# Tuning an antibody Fv against an apple BRCT domain

The surface covered by the starting Fv, on a BRCT domain-containing protein from Malus, had two main parts. One helical stretch presented a phenylalanine among acidic and polar residues, and another offered a leucine, histidines and an aspartate.

Target sequence, possibly one domain of the protein: MTEGSSPAKTFVGVRFLLLGFDPFDKHQVRSKLVDCGGEDVAHYSPNCTHVIVDKIVYDDPVCVAARNDAKTLVTALWVHHSFDVELPIDPTWKMGPRSSHVSI

Starting Fv: VH: EVQLLESGGGLVQPGGSLRLSCAASGFTGFSSVMSWVRQAPGKGLEWVSAIDLFGSSTYYADSVKGRFTISRDNSKNTLYLQMNSLRAEDTAVYYCAKKESPIFYWGQGTLVTVSS VL: DIQMTQSPSSLSASVGDRVTITCRASQSSISEPNWYQQKPGKAPKLLIYATDKLQSGVPSRFSGSGSGTDFTLTISSLQPEDFATYYCQQLSINFTLTFGQGTKVEIK

All structures and binding effects described here were inferred by computation, and none was observed experimentally. Numbering runs sequentially along each chain, not by an antibody scheme. Binder residues are labelled VH or VL, and unlabelled residues belong to the target. Each variant was compared with the template, the best design up to that point.

## Variant 1

VH P102H with VL L91H was predicted to impair binding severely, and the template was kept. VL Leu91, in CDR-L3, had lain against Phe24, while VH Pro102, in CDR-H3, only grazed Asp22. The variant could not be placed reliably on the target. Either a polar ring beside Phe24 or the loss of proline's loop constraint may have been responsible.

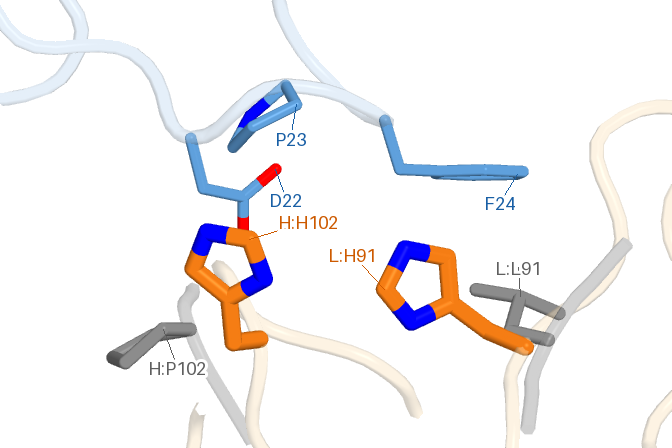
VL L91H and VH P102H are overlaid on the template's pose near Asp22, Pro23 and Phe24, with old side chains gray, new ones orange and target residues blue. In every panel, a dashed line is a polar contact in that particular model; the text counts only contacts that most of the models share.

## Variant 2

VH S56I and VL S31T left predicted affinity essentially unchanged, so neither was adopted. The serines had only brushed Asp84 and Phe24, respectively, and their larger replacements made fuller contact. That extra contact brought no evident net benefit.

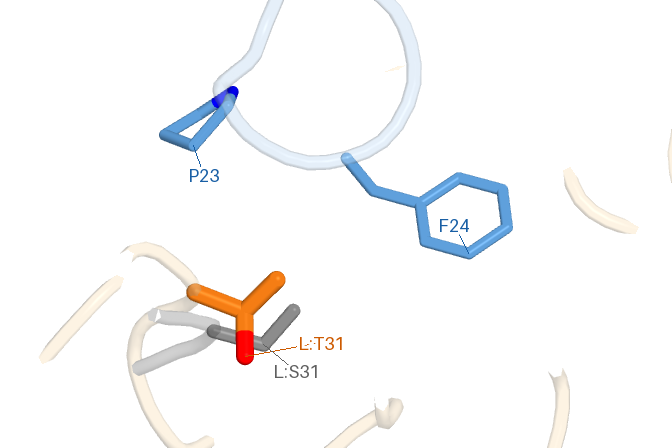
VL S31T is shown with Pro23 and Phe24.

## Variant 3

With VH S32P and VH V33L in CDR-H1, predicted affinity increased, and this variant became the template. VH Pro32 rested against Gln28 and His80, which serine had scarcely reached, and VH Leu33 preserved valine's contact with Phe24. A stiffer loop or better hydrophobic filling could explain the gain.

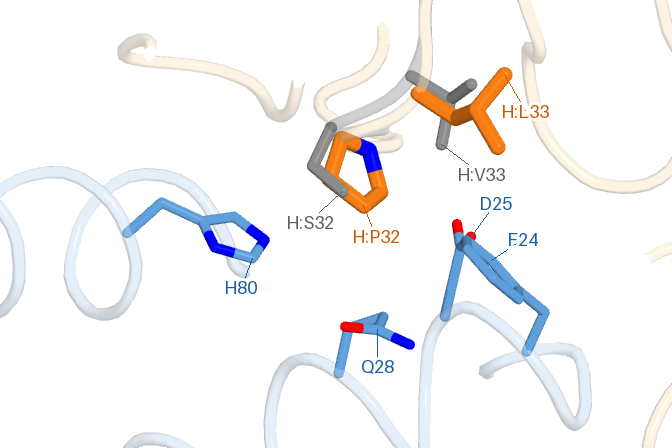
VH S32P and V33L appear with Phe24, Asp25, Gln28 and His80.

## Variant 4

VL I30Y plus VL I93N was expected to hurt binding and was dropped. Like the isoleucine before it, VL Tyr30 contacted Pro23 and His27. VL Asn93 kept the backbone hydrogen bond to Gln28 but lost contact with His27. That loss, or a poorer fit of the bulky tyrosine, may have mattered.

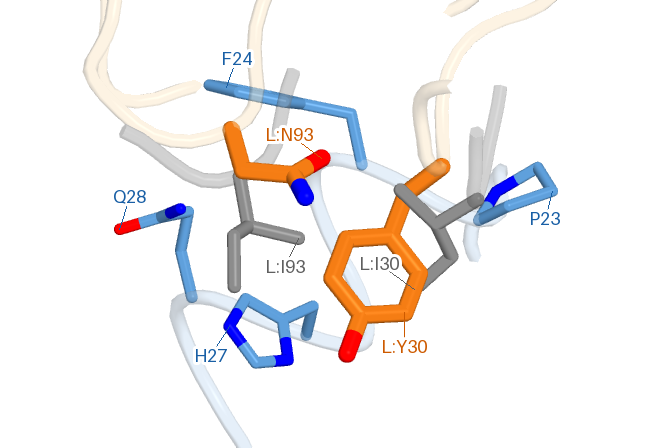
VL I30Y and I93N are drawn with Pro23, Phe24, His27 and Gln28.

## Variant 5

The predicted effect of VL I30L and VL S92N was negative, and the template stood. VL Leu30 lost His27 and barely reached Pro23, while VL position 92 remained marginal to Phe24. Leucine branches farther from the backbone than isoleucine and may have fitted this patch less well.

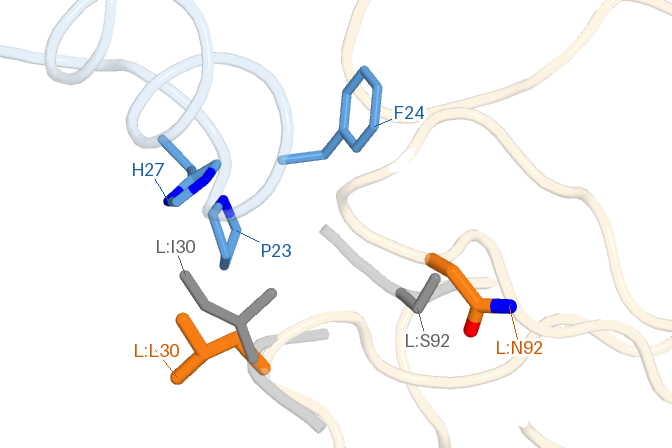
VL I30L and S92N are shown near Pro23, Phe24 and His27.

## Variant 6

Combining VL I30L, I93V and F95M decreased predicted affinity, so the swaps were discarded. VL Leu30 held His27 this time but lost Pro23. VL Val93 still engaged His27 and Gln28, and VL Met95 still met Phe24 and Gln28, although a flexible methionine may have been a poor substitute for an aromatic ring.

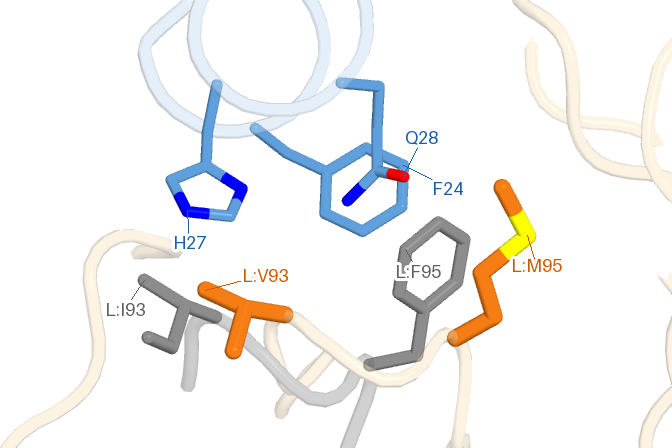
VL I93V and F95M appear with Phe24, His27 and Gln28.

## Variant 7

VH T28I, VH S101D and VL F95Y together had a strongly negative predicted effect and were not retained. No dependable pose emerged. VH Thr28 had made no lasting contact, but VH Ser101 had hydrogen-bonded to Asp22, where a second carboxylate would probably be repelled. VL Tyr95 also added a hydroxyl to the ring serving Phe24 and Gln28.

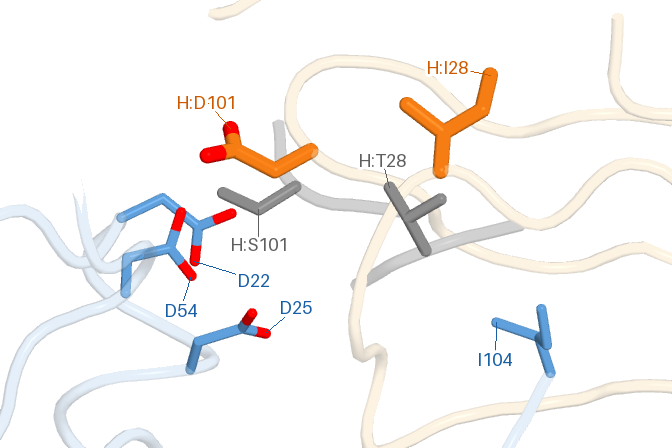
VH S101D and T28I are overlaid on the template's pose with Asp22, Asp25, Asp54 and Ile104.

## Variant 8

Predicted affinity fell sharply with VH K99R and VH S101K, leaving the template in place. VH Lys99 had formed salt bridges with Asp22 and Asp25 while lying against Phe24, and VH Ser101 had bonded to Asp22. Despite adding positive charge at an acidic patch, the variant had no convincing pose, suggesting that size and geometry also mattered.

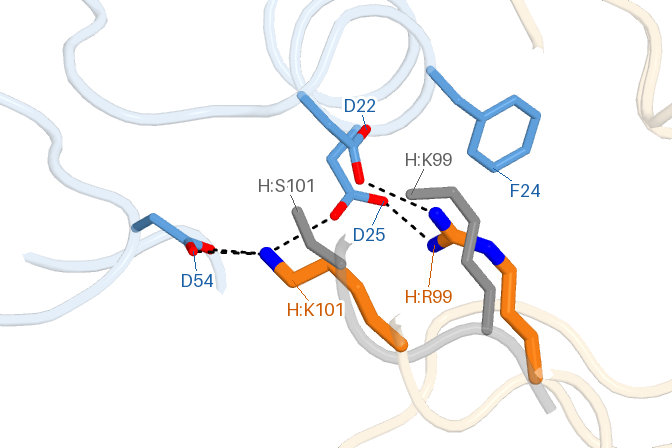
VH K99R and S101K are drawn with Asp22, Phe24, Asp25 and Asp54.

## Variant 9

VH F54S with VL F95R was expected to hurt binding badly and was set aside. VH Phe54, in CDR-H2, had spanned Leu77, His80, His81 and Asp84, and VL Phe95 had covered Phe24 and Gln28. The variant's placement was uncertain, plausibly because both parts of the site had lost an aromatic partner.

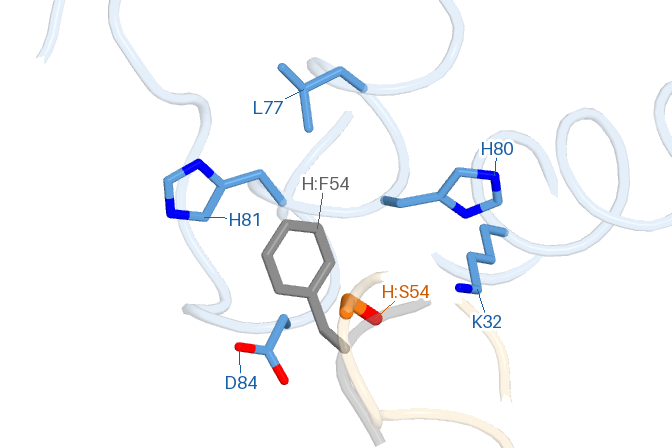
VH F54S is overlaid on the template's pose near Leu77, His80, His81 and Asp84.

## Variant 10

VH F27Y, L53Y and S56G were predicted to impair binding and were not carried forward. The pose shifted, and VH Tyr27 reached Arg98. However, VH Tyr53 gave up leucine's contact with His80, VH Gly56 lost serine's hydrogen bond to Asp84, and VH Pro32 left Gln28. These losses apparently outweighed the new contact.

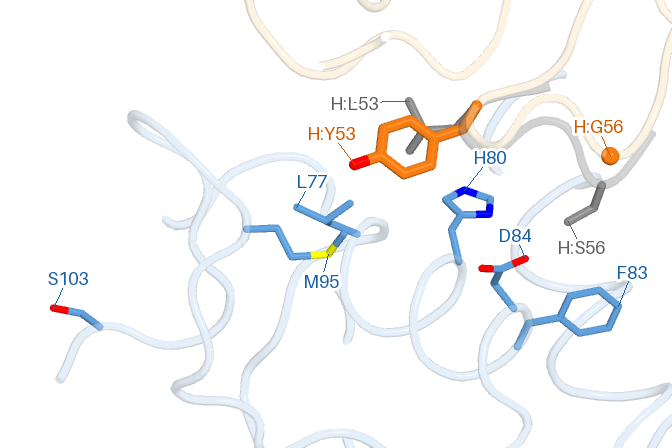
VH L53Y and S56G are shown with Leu77, His80, Asp84 and Met95.

## Variant 11

For VH F30Y, VH L33I and VL E32G, the predicted effect was positive, giving a new template. VH Tyr30 kept Thr75 and Leu77 and added Ala76 and Met95, while VH Ile33 stayed on Phe24. VL position 32 made no persistent contact before or after, but neighbouring VL Ser31 gained Pro23. Broader packing, a more flexible CDR-L1 or less negative charge could each have contributed.

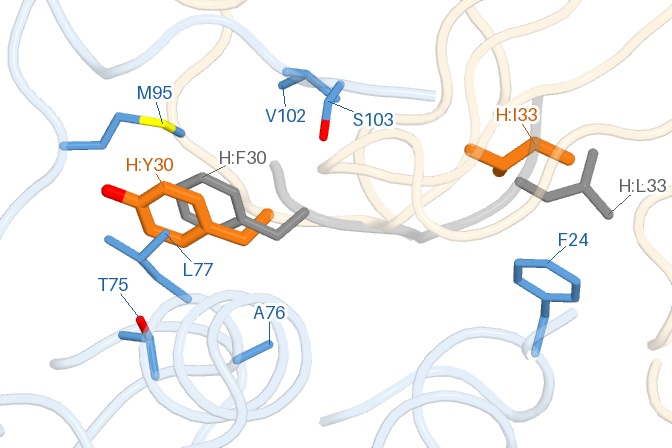
VH F30Y and L33I appear with Phe24, Thr75, Ala76, Leu77 and Met95.

## Variant 12

VH S101V and VL L91I caused a large decrease in predicted affinity, and the template was retained. The complex could not be modelled with confidence. Valine had no hydroxyl to offer Asp22, and isoleucine reshaped the side chain facing Phe24, so either swap could have disturbed the fit.

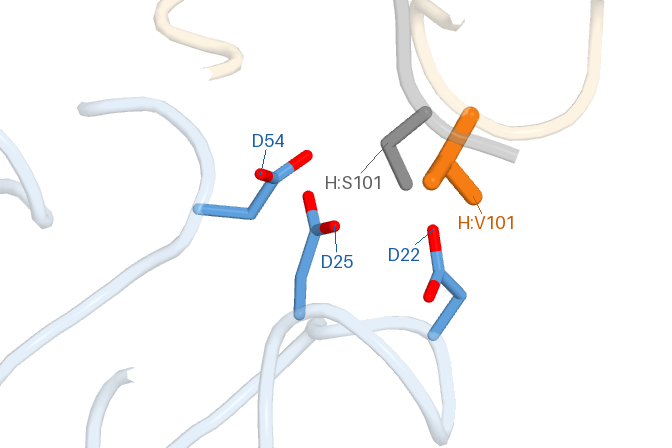
VH S101V is overlaid on the template's pose beside Asp22, Asp25 and Asp54.

## Variant 13

VH I33S, VH S56I and VL S92V were predicted to impair binding greatly and were abandoned. No reliable pose was found. The swaps removed a hydrophobic partner of Phe24 and the hydroxyl bonded to Asp84, and altered a VL residue that had only skimmed Phe24. Since VH S56I was tolerated in variant 2, VH I33S was the likelier cause, though it was not tested alone.

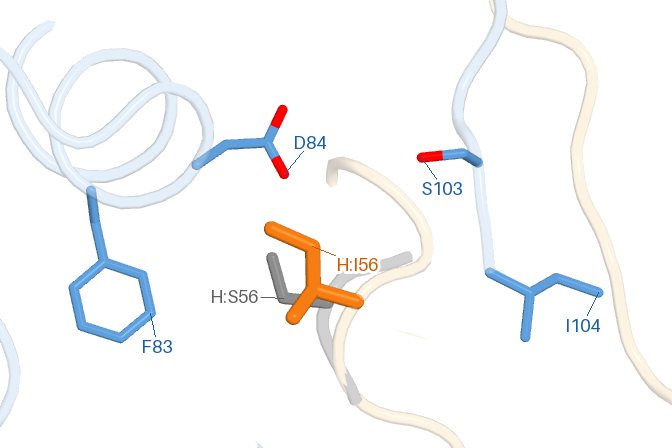
VH S56I is overlaid on the template's pose with Phe83, Asp84, Ser103 and Ile104.

## Variant 14

VH G55S together with VL I93N was expected to help binding, and the variant became the template. VH position 55 made no steady contact in either form. VL Asn93 kept the backbone hydrogen bond to Gln28 and, unlike in variant 4, the His27 contact. The pose shifted, separating VH Leu53 from His80 and VH Phe54 from His81 and Asp84. The contacts did not explain the improvement.

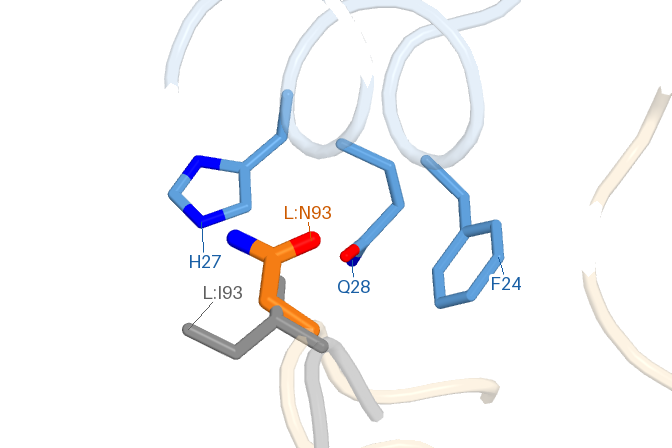
VL I93N is drawn with Phe24, His27 and Gln28.

## Variant 15

With VH F54Y and VL N93A, predicted affinity decreased steeply, and both were rejected. The variant lacked a trustworthy pose. A hydroxyl may have been hard to accommodate where VH Phe54 met Leu77 and His80, or VL Ala93 may have been too small to reach His27.

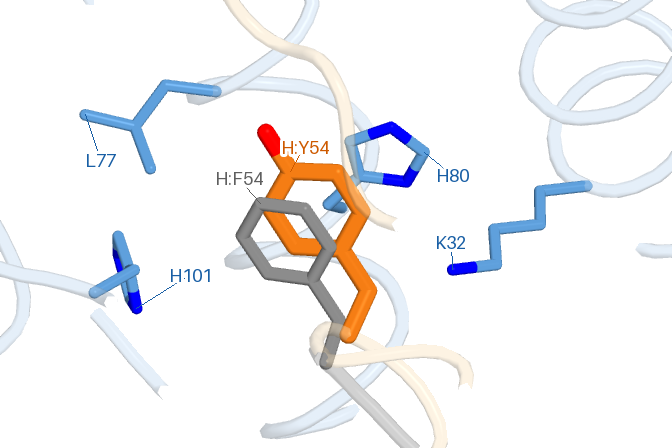
VH F54Y is overlaid on the template's pose near Lys32, Leu77, His80 and His101.

## The resulting design

Variant 14 was the best overall, with a confidently modelled interface and much better predicted binding than the start. It carried VH F30Y, S32P, V33I and G55S, plus VL E32G and I93N.

Final Fv: VH: EVQLLESGGGLVQPGGSLRLSCAASGFTGYSPIMSWVRQAPGKGLEWVSAIDLFSSSTYYADSVKGRFTISRDNSKNTLYLQMNSLRAEDTAVYYCAKKESPIFYWGQGTLVTVSS VL: DIQMTQSPSSLSASVGDRVTITCRASQSSISGPNWYQQKPGKAPKLLIYATDKLQSGVPSRFSGSGSGTDFTLTISSLQPEDFATYYCQQLSNNFTLTFGQGTKVEIK

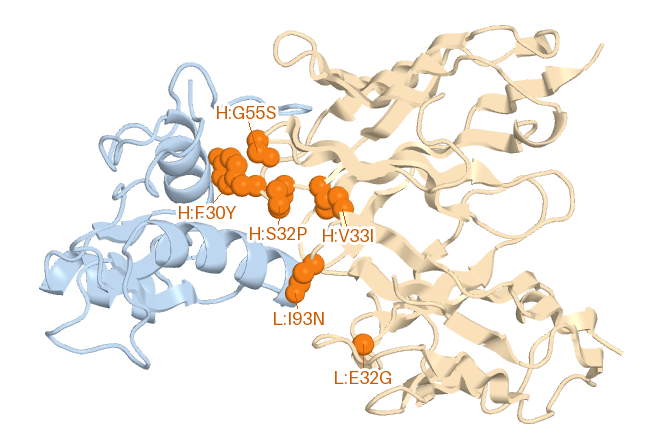
The whole final complex is shown with the target pale blue, the binder pale orange and side chains that differ from the start as orange spheres.

## What this target wants from a binder

The predictions favored a largely nonpolar cradle for Phe24, formed by VH Pro32, VH Ile33, VL Leu91 and VL Phe95. Beside it, they favored VH Lys99 bridging Asp22 and Asp25, with small hydroxyl side chains at VH 101 and VH 31 bonding to these aspartates, respectively.

On the other helical stretch, the preferred partners were aromatic: VH Tyr30 on Thr75 and Leu77, and VH Phe54 on Leu77 and His80. Isoleucine was favored at VL 30, against Pro23. VL 93 accepted isoleucine or asparagine, with His27 contact and the backbone bond to Gln28 intact. VH framework residues Arg72 and Asn77 also met the loop from Ser100 to Ser103, but were never varied.

The predictions argued against polar or charged swaps around Phe24, charged or nonpolar replacements for VH Ser101, and replacing VH Phe54 or VL Ile30. Because swaps were always combined, these preferences remained inferences about individual positions.